# Mutations in a nanobody directed at a carrier domain-containing protein

The target was a carrier domain-containing protein from the Bacteroidota/Chlorobiota group.

Target sequence: MEKINHILADTLKIPFERTKENLGMDDVDHWDSLSHMNLIVAIEDAFGIELSGDDIAEMTTFNAIRTTISKYI

Starting nanobody (numbered sequentially, not by an antibody scheme): EVQLQASGGGLVQAGGSLRLSCAASGRIGRKSVLAWFRQAPGKEREFVTAILWSANITSYTDSVKGRFTISRDNAKNTVYLEMNSLKPEDTAVYYCATVDAAYAVGLESGNVELYWGQGTQVTVSS

A model of the two together, with the target as the first chain:
């Protein structure tokens, strides 16, 4: 899960410590639809997975992202 | 290499609707973002909307939210722009382009190098 947190910090341009909170898209200024596209692909590449449309629809908070990715490990 | 062809422009009255197409000649990968830009007379080319090919994630500039819808058709290798409630200020040449999702954040700011196909003229009369 620290791997996900590094991706979140790098992609969303927030301090790594903020990745430990359960932030949503409304809580992060740099988390818009374009950075969300980047985030999805970065996660897929880092874990070697292909996320479904249903998976992606659920990935709107940091906890939801971590929970969704945990299904693949 | 992906080549893009924008089409479907025309003359329409204010309040009207129009559908643009962006057909790709090559494979569109999972990490591809397809975007629409427009350039009005005397203005810089500006970002309108984008879609992530693999996941149907979309982005819209504020001035078109609720009026424009971007979509994709995997079978036809094509991206569409449905434009509704058109206004005279939407008059522009519309272009489509593609970029790797890693660079999608640069689309609105212009901090990404893009390859442009031919545009399609949309004219909205008052």
């Amino acid at each position: 899960m620290e791997k996900i947190n590094h991706i979140l910090a790098d992609t969303l341009k927030i301090p790594f410590e903020r990745t430990k909170e359960n932030l949503g898209m409304d809580d992060v200024d740099h988390w818009d639809s374009l950075s969300h596209m980047n985030l999805i692909v970065a996660i897929e590449d880092a874990f070697g997975i292909e996320l479904s449309g249903d998976d992606i629809a659920e990935m709107t908070t940091f906890n939801a992202i971590r929970t969704t990715i945990s299904k693949y490990i | 290499e992906v080549q893009l062809q924008a089409s479907g422009g025309g003359l329409v009255q204010a309040g009207g609707s129009l559908r643009l197409s962006c057909a790709a000649s090559g494979r569109i990968g999972r990490k591809s973002v397809l975007a629409w830009f427009r350039q009005a007379p005397g203005k810089e080319r500006e970002f309108v909307t984008a879609i992530l090919w693999s996941a149907n994630i979309t982005s819209y500039t504020d001035s078109v939210k609720g009026r424009f819808t971007i979509s994709r058709d995997n079978a036809k290798n094509t991206v569409y722009l449905e434009m509704n409630s058109l206004k005279p200020e939407d008059t522009a040449v519309y272009y489509c382009a593609t970029v790797d999702a890693a660079y999608a954040v640069g689309l609105e700011s212009g901090n990404v190098e893009l390859y442009w196909g031919q545009g399609t003229q949309v004219t909205v009369s008052s």

All structures and binding effects described here were predicted by computation, and none was measured.

Step 1. When Ile57→Asp was applied to the binder, predicted binding fell sharply. Ile57, in CDR2, had rested against the target's His36, Met37, Ile40 and Ile56, and the variant could not be placed reliably on the target. A carboxylate on this largely nonpolar patch would probably lose hydration without gaining a compensating partner. The starting design remained the running best.

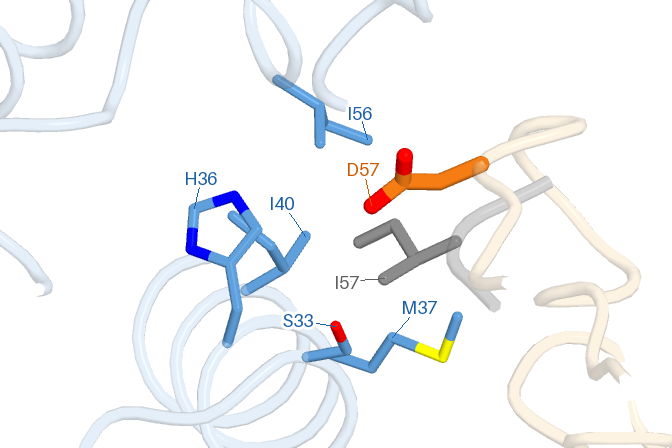
Ile57→Asp beside target Ser33, His36, Met37, Ile40 and Ile56, with the old side chain gray, the new one orange and target residues blue. Here and below, any dashes link polar atoms that lie close in one sampled model; a bond that most other predictions lack is treated as absent in the text.

Step 2. The verdict on Ala50→Phe/Ile57→Leu/Ser59→Asn was greatly reduced predicted binding, with no dependable binding geometry. Within CDR2, Ala50 had only grazed the target's Leu34 and Met37, while Ser59 had lain against Leu34. A large ring at position 50 may have crowded that surface, or leucine may have fitted the nonpolar patch less well than isoleucine, but the effects could not be separated.

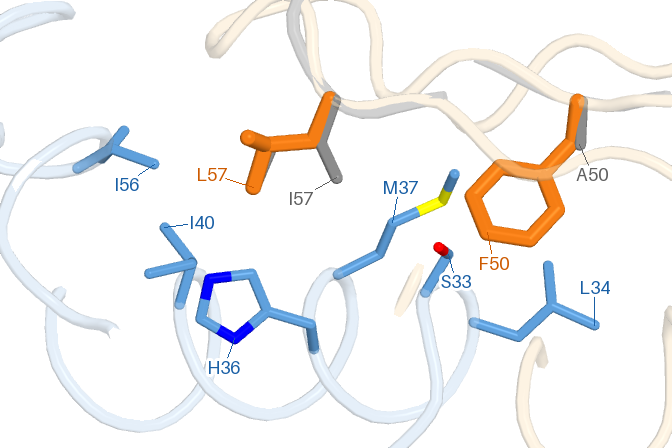
Ile57→Leu and Ala50→Phe, superposed on the earlier design's pose, near target Leu34, His36, Met37, Ile40 and Ile56.

Step 3. Carrying Ala102→Arg, the binder was predicted to be about as strong as the running best. This CDR3 position made only marginal contact with the target's Asn38, both before and after. The long cationic side chain was apparently accommodated without finding a partner, and the mutation was not kept.

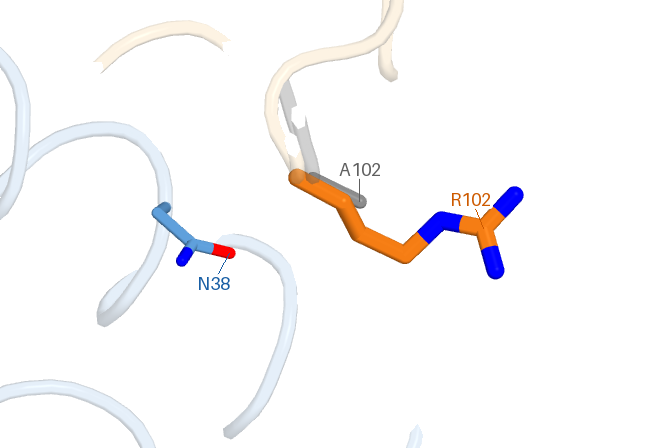
Ala102→Arg beside target Asn38.

Step 4. Owing to Ala104→Ile, the modelled complex weakened. The methyl group of this CDR3 alanine had sat against the target's Leu34, and the variant's position on the target was uncertain. Although isoleucine suits a leucine neighbor chemically, there was probably too little room for its branched side chain.

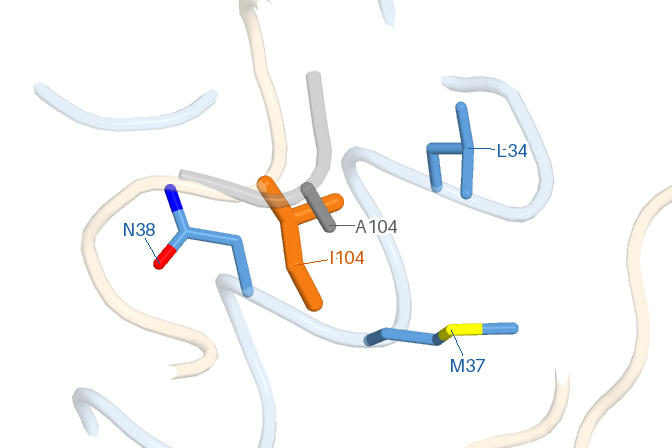
Ala104→Ile near target Leu34, Met37 and Asn38.

Step 5. In comparison to the running best, the binder carrying Ile51→Thr/Ala102→Arg/Val105→Glu showed a gain in predicted affinity. In CDR3, Val105 had leaned on the target's Ser35, whereas Glu105 formed a salt bridge with its Lys13 and a hydrogen bond with its His30. Binder positions 51 and 102 stayed at the fringes of target Met37 and Asn38, respectively. The new polar contacts offered a plausible explanation, although Glu105 was not tested alone. All three mutations were carried forward.

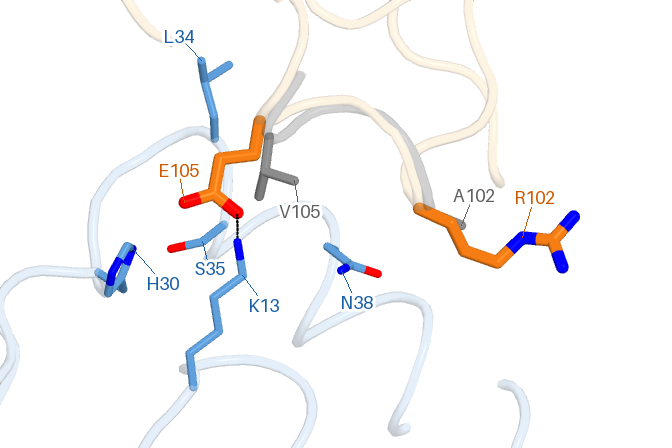
Val105→Glu and Ala102→Arg with target Lys13, His30, Leu34, Ser35 and Asn38.

Step 6. With Thr58→Asp/Ser59→Asn/Arg102→Lys applied, predicted binding went down. Thr58, in CDR2, had made a backbone hydrogen bond to the target's Ser33, but Asp58 merely brushed Ser33 and Met37. Asn59 kept the contact with target Leu34, and Lys102 was as peripheral as the arginine had been. The lost hydrogen bond was the clearest change and may have contributed to the decline.

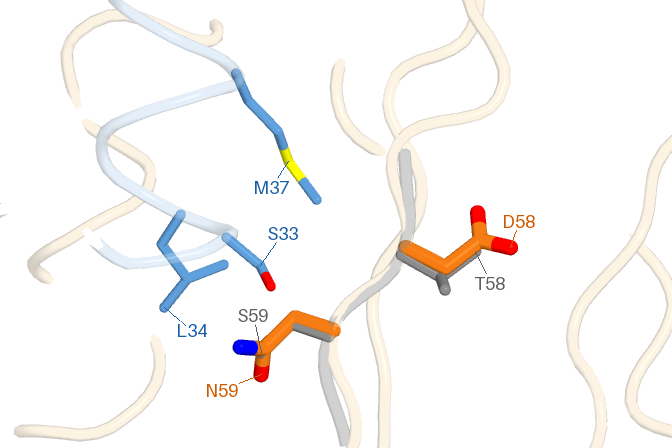
Ser59→Asn and Thr58→Asp with target Ser33, Leu34 and Met37.

Step 7. The verdict on Leu52→Phe was greatly improved predicted binding. Leu52, in CDR2, had covered the target's Met37 and Val41, and the phenyl ring reached Ile40 as well, probably filling this hydrophobic helix face more completely. Neighboring binder residues adjusted: Ala55 met target Ile56, Ala101 met Met37, and Ile57 exchanged Ile40 for Ser33. Binder Lys31 lost its packing against Asp45, and Glu105 lost its salt bridge to Lys13, which was evidently dispensable here. This variant became the running best.

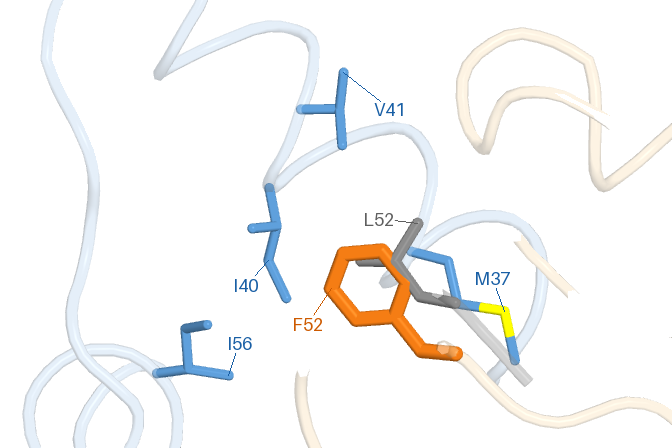
Leu52→Phe with target Met37, Ile40, Val41 and Ile56.

Step 8. Carrying Ala55→Val/Ala104→Ile/Glu105→Arg, the binder was predicted to be far weaker than the running best, and no credible complex emerged. In the running best, Ala55 touched target Ile56, Ala104 touched Leu34 and Met37, and Glu105 lay along Leu34 and Ser35 while hydrogen-bonding to Asn38. The mutations added bulk at each site and reversed the charge at position 105. Ile104 had already been unfavorable alone, making it a likely contributor.

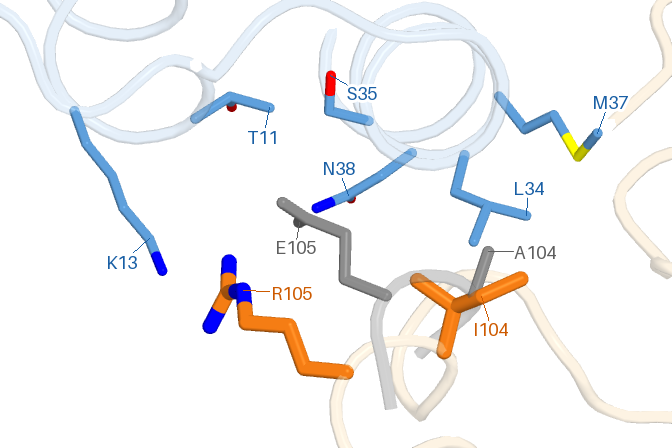
Glu105→Arg and Ala104→Ile, superposed on the earlier design's pose, near target Lys13, Leu34, Ser35, Met37 and Asn38.

Step 9. Owing to Phe52→Leu/Arg102→Lys/Glu105→Val, the modelled complex weakened greatly. Leu52 retained only target Met37, losing Ile40 and Val41, and binder Ala101 slipped off Met37. In the running best, Arg102 had come to lie across the target's Val41 and Ala42, with a hydrogen bond to Asn38 and a salt bridge to Asp45; Lys102 scarcely reached Asn38. Val105 touched Ser35 but could not replace the glutamate's hydrogen bond. The loss agreed with step 7, though the CDR3 changes may have added to it.

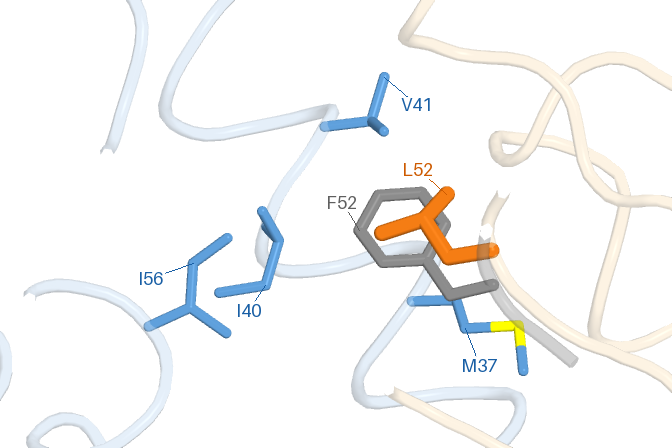
Phe52→Leu with target Met37, Ile40, Val41 and Ile56.

Step 10. In comparison to the running best, the binder carrying Thr58→Ser showed essentially no change in predicted affinity. Serine preserved the backbone hydrogen bond to the target's Ser33, although binder Ile57 lost contact with target His36. The threonine methyl group therefore seemed unnecessary. The running best kept Thr58.

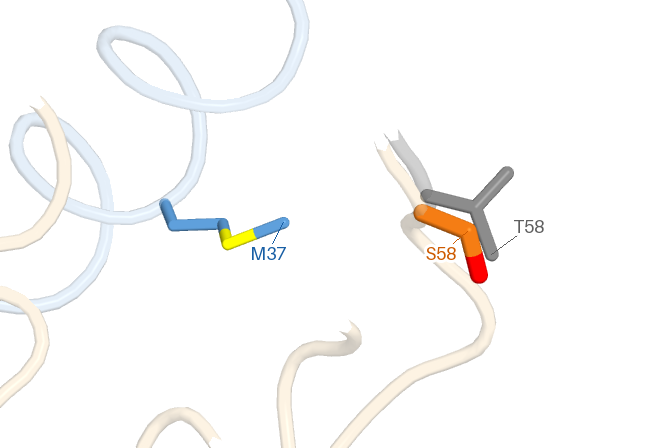
Thr58→Ser near target Met37.

Step 11. When Glu105→Asp/Leu107→Val/Glu108→Pro was applied, predicted binding dropped steeply and the binding mode became uncertain. The shorter aspartate may have failed to reach target Asn38, and proline may have distorted CDR3. Leu107 had hardly met the target, while Glu108 had rested on its Leu34, close to the like-charged Asp32. Any relief of that repulsion was insufficient to rescue the combination.

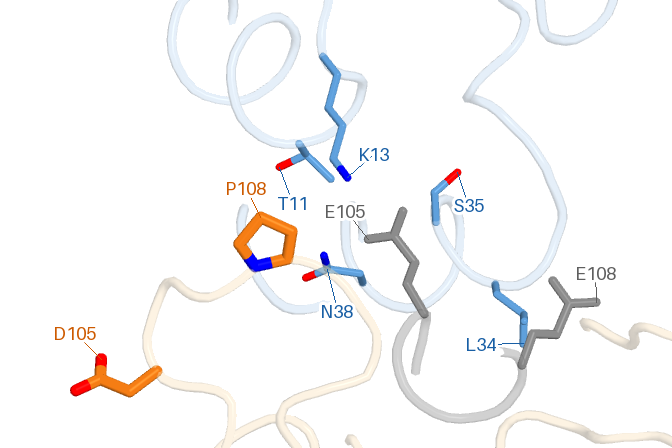
Glu105→Asp and Glu108→Pro, superposed on the earlier design's pose, near target Lys13, Leu34, Ser35 and Asn38.

Step 12. The verdict on Arg30→Tyr/Val33→His/Asp100→Leu was much reduced predicted binding, without a well-defined complex. In CDR1, Arg30 had formed salt bridges with the target's Glu44 and Glu50, which neutral tyrosine could not reproduce. Histidine put a polar ring where Val33 had contacted target Met37. Asp100, in CDR3, had only skimmed target Val41, so the CDR1 mutations were the likelier causes.

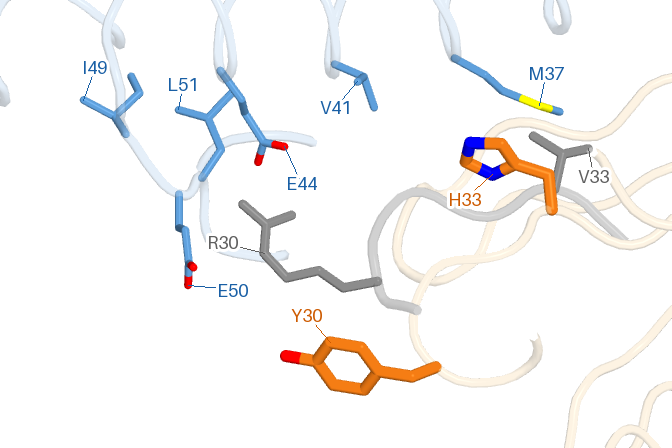
Arg30→Tyr and Val33→His, superposed on the earlier design's pose, near target Met37, Val41, Glu44 and Glu50.

Step 13. Carrying Thr51→Phe/Phe52→Trp/Ser59→Lys, the binder was expected to be far weaker than the running best and had no reliable placement. Tryptophan may have exceeded the space that Phe52 occupied over target Met37, Ile40 and Val41. However, lysine also replaced a small residue against target Leu34, and a ring replaced the peripheral Thr51, so no single cause could be assigned.

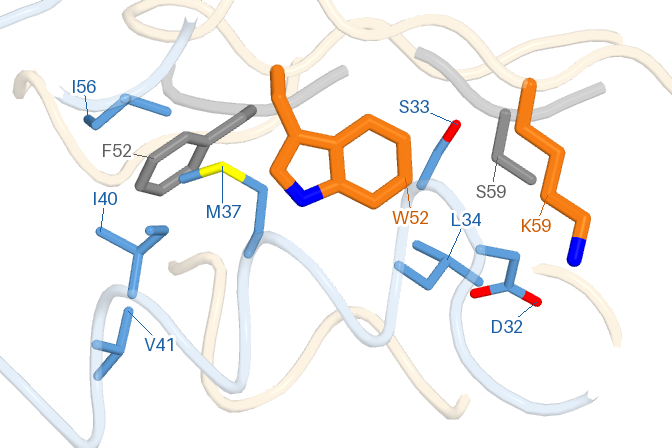
Phe52→Trp and Ser59→Lys near target Ser33, Leu34, Met37, Ile40 and Val41.

Step 14. Owing to Arg30→Lys, the modelled complex weakened greatly. Lysine still lay against the target's Glu50 but formed neither of the salt bridges to Glu44 and Glu50. Binder Glu105 also lost its hydrogen bond to target Asn38. Since the charge was conserved, the site appeared to need arginine's reach and its broad guanidinium group, which can donate hydrogen bonds in several directions.

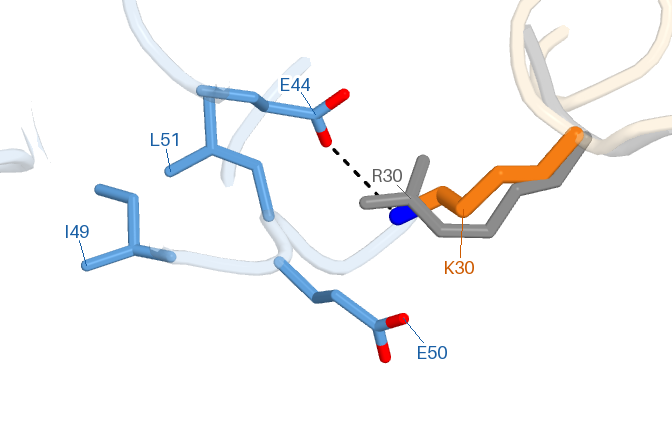
Arg30→Lys with target Glu44, Ile49, Glu50 and Leu51.

Step 15. In comparison to the running best, the binder carrying Lys31→Met/Ala101→Asn/Glu105→Leu showed a large loss of predicted affinity, and its orientation was unresolved. Lys31, in CDR1, had lain on target Val41 and paired with Asp45, a salt bridge unavailable to methionine. Asparagine introduced a polar amide where Ala101 had met target Met37 and Val41, and Leu105 had no side-chain group to bond with Asn38. Any of these could have contributed.

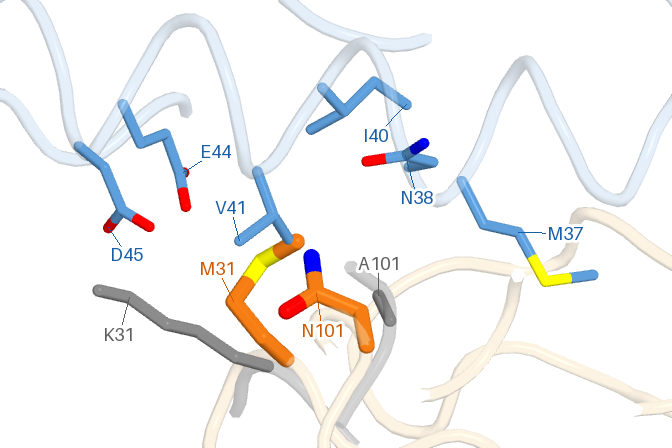
Lys31→Met and Ala101→Asn, superposed on the earlier design's pose, near target Met37, Asn38, Val41 and Asp45.

Step 16. With Arg30→Asn/Phe52→Arg/Leu107→Glu applied, predicted binding fell sharply and no trustworthy arrangement was found. Asn30 lacked the length and charge to pair with the target's Glu44 and Glu50, while Arg52 brought a charge to the nonpolar site formed by Met37, Ile40 and Val41. Both probably mattered more than the change at the lightly engaged Leu107.

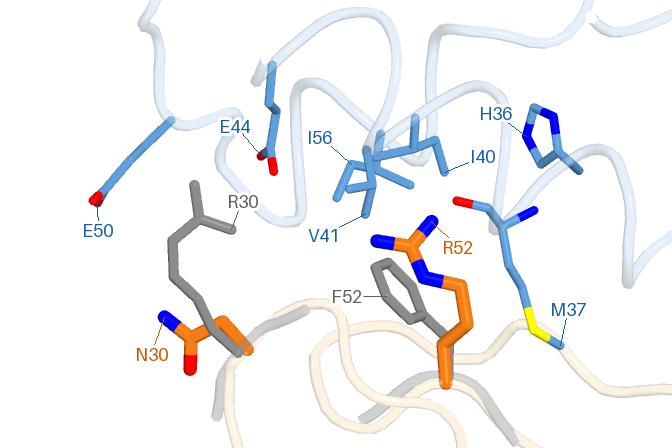
Phe52→Arg and Arg30→Asn, superposed on the earlier design's pose, near target Met37, Ile40, Val41, Glu44 and Glu50.

Step 17. The verdict on Phe52→Gln was greatly reduced predicted binding. The ring's contacts with target Met37, Ile40 and Val41 gave way to an ill-defined complex. This single mutation suggested that even an uncharged polar side chain was a poor substitute for a broad hydrophobic surface here.

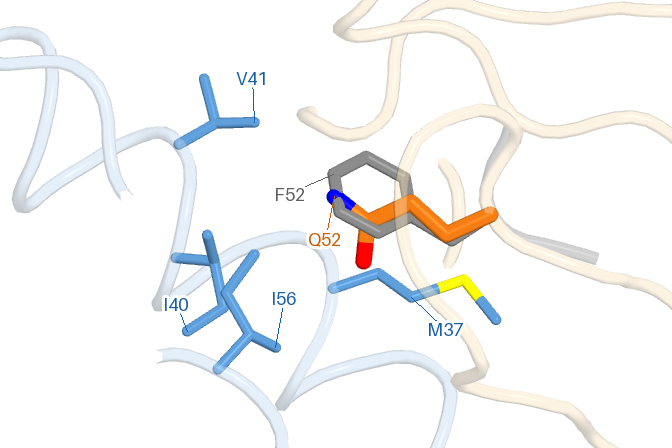
Phe52→Gln near target Met37, Ile40, Val41 and Ile56.

Step 18. Carrying Val33→Phe/Ala101→Asn/Arg102→Glu, the binder was predicted to be far weaker than the running best, with no convincing fit to the target. Binder Val33 and Ala101 had both contacted target Met37, where larger side chains may have clashed. Glu102 would also have placed a negative charge near target Asp45, the arginine's former partner. These possibilities were not separated.

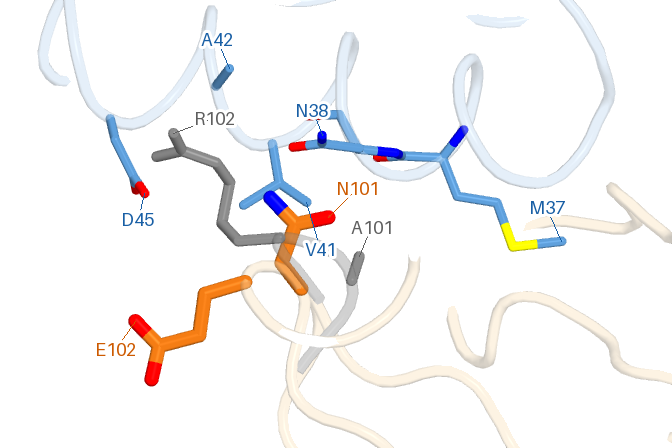
Ala101→Asn and Arg102→Glu, superposed on the earlier design's pose, near target Met37, Asn38, Val41, Ala42 and Asp45.

Step 19. Owing to Ser32→Tyr/Thr58→Ser/Asp100→Tyr, the modelled complex strengthened. Whereas Asp100 had been at the edge of target Val41, Tyr100 lay against it and hydrogen-bonded to Asp45. Binder position 32 made no persistent target contact with either side chain, and Ser58 kept the backbone bond to Ser33. Arg102 gained a backbone hydrogen bond to target Asn38 but lost its salt bridge to Asp45, and Arg30 lost its bridge to Glu50. Tyr100 was the most plausible source of the gain, though it was not tested alone. All three mutations were kept.

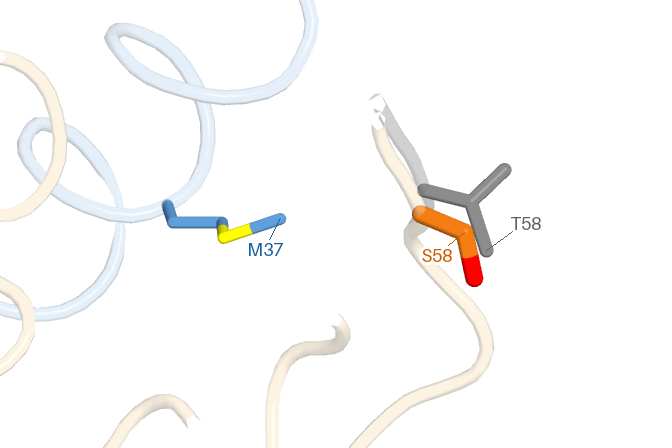
Thr58→Ser near target Met37.

The design from step 19 was the best overall, with a confidently modelled interface and predicted binding far better than at the start. It carried Ser32→Tyr/Ile51→Thr/Leu52→Phe/Thr58→Ser/Asp100→Tyr/Ala102→Arg/Val105→Glu.

Final sequence: EVQLQASGGGLVQAGGSLRLSCAASGRIGRKYVLAWFRQAPGKEREFVTATFWSANISSYTDSVKGRFTISRDNAKNTVYLEMNSLKPEDTAVYYCATVYARYAEGLESGNVELYWGQGTQVTVSS

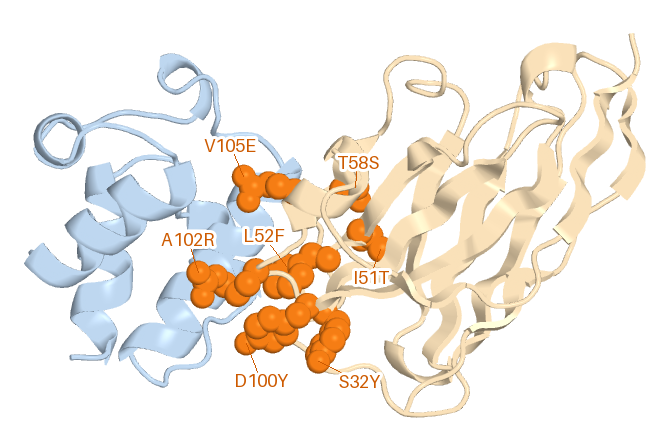
The whole final complex, with the target pale blue, the binder pale orange and the side chains that differ from the start shown as orange spheres.

The predictions favored a binder that covered the target's hydrophobic helix face at Leu34, Met37, Ile40 and Val41. Phenylalanine at binder position 52 had the clearest support, accompanied by a nonpolar Ile57 and a small Ala104. Val33, Ala55, Ser59 and Ala101 completed this surface, although they were varied only in combinations.

Around it, the predictions favored arginine at binder position 30, paired with target Glu44, and retained Lys31 opposite Asp45. Tyr100, Arg102 and Glu105 together engaged target Val41, Asp45 and Asn38, although their individual contributions remained uncertain. Threonine or serine at position 58 preserved the backbone bond to target Ser33. The predictions argued against aspartate at 57, glutamine at 52, isoleucine at 104 and lysine at 30. More generally, they disfavored polar groups on the hydrophobic face, extra bulk where small residues already fitted, and loss of the positive charges facing the target's acidic edge.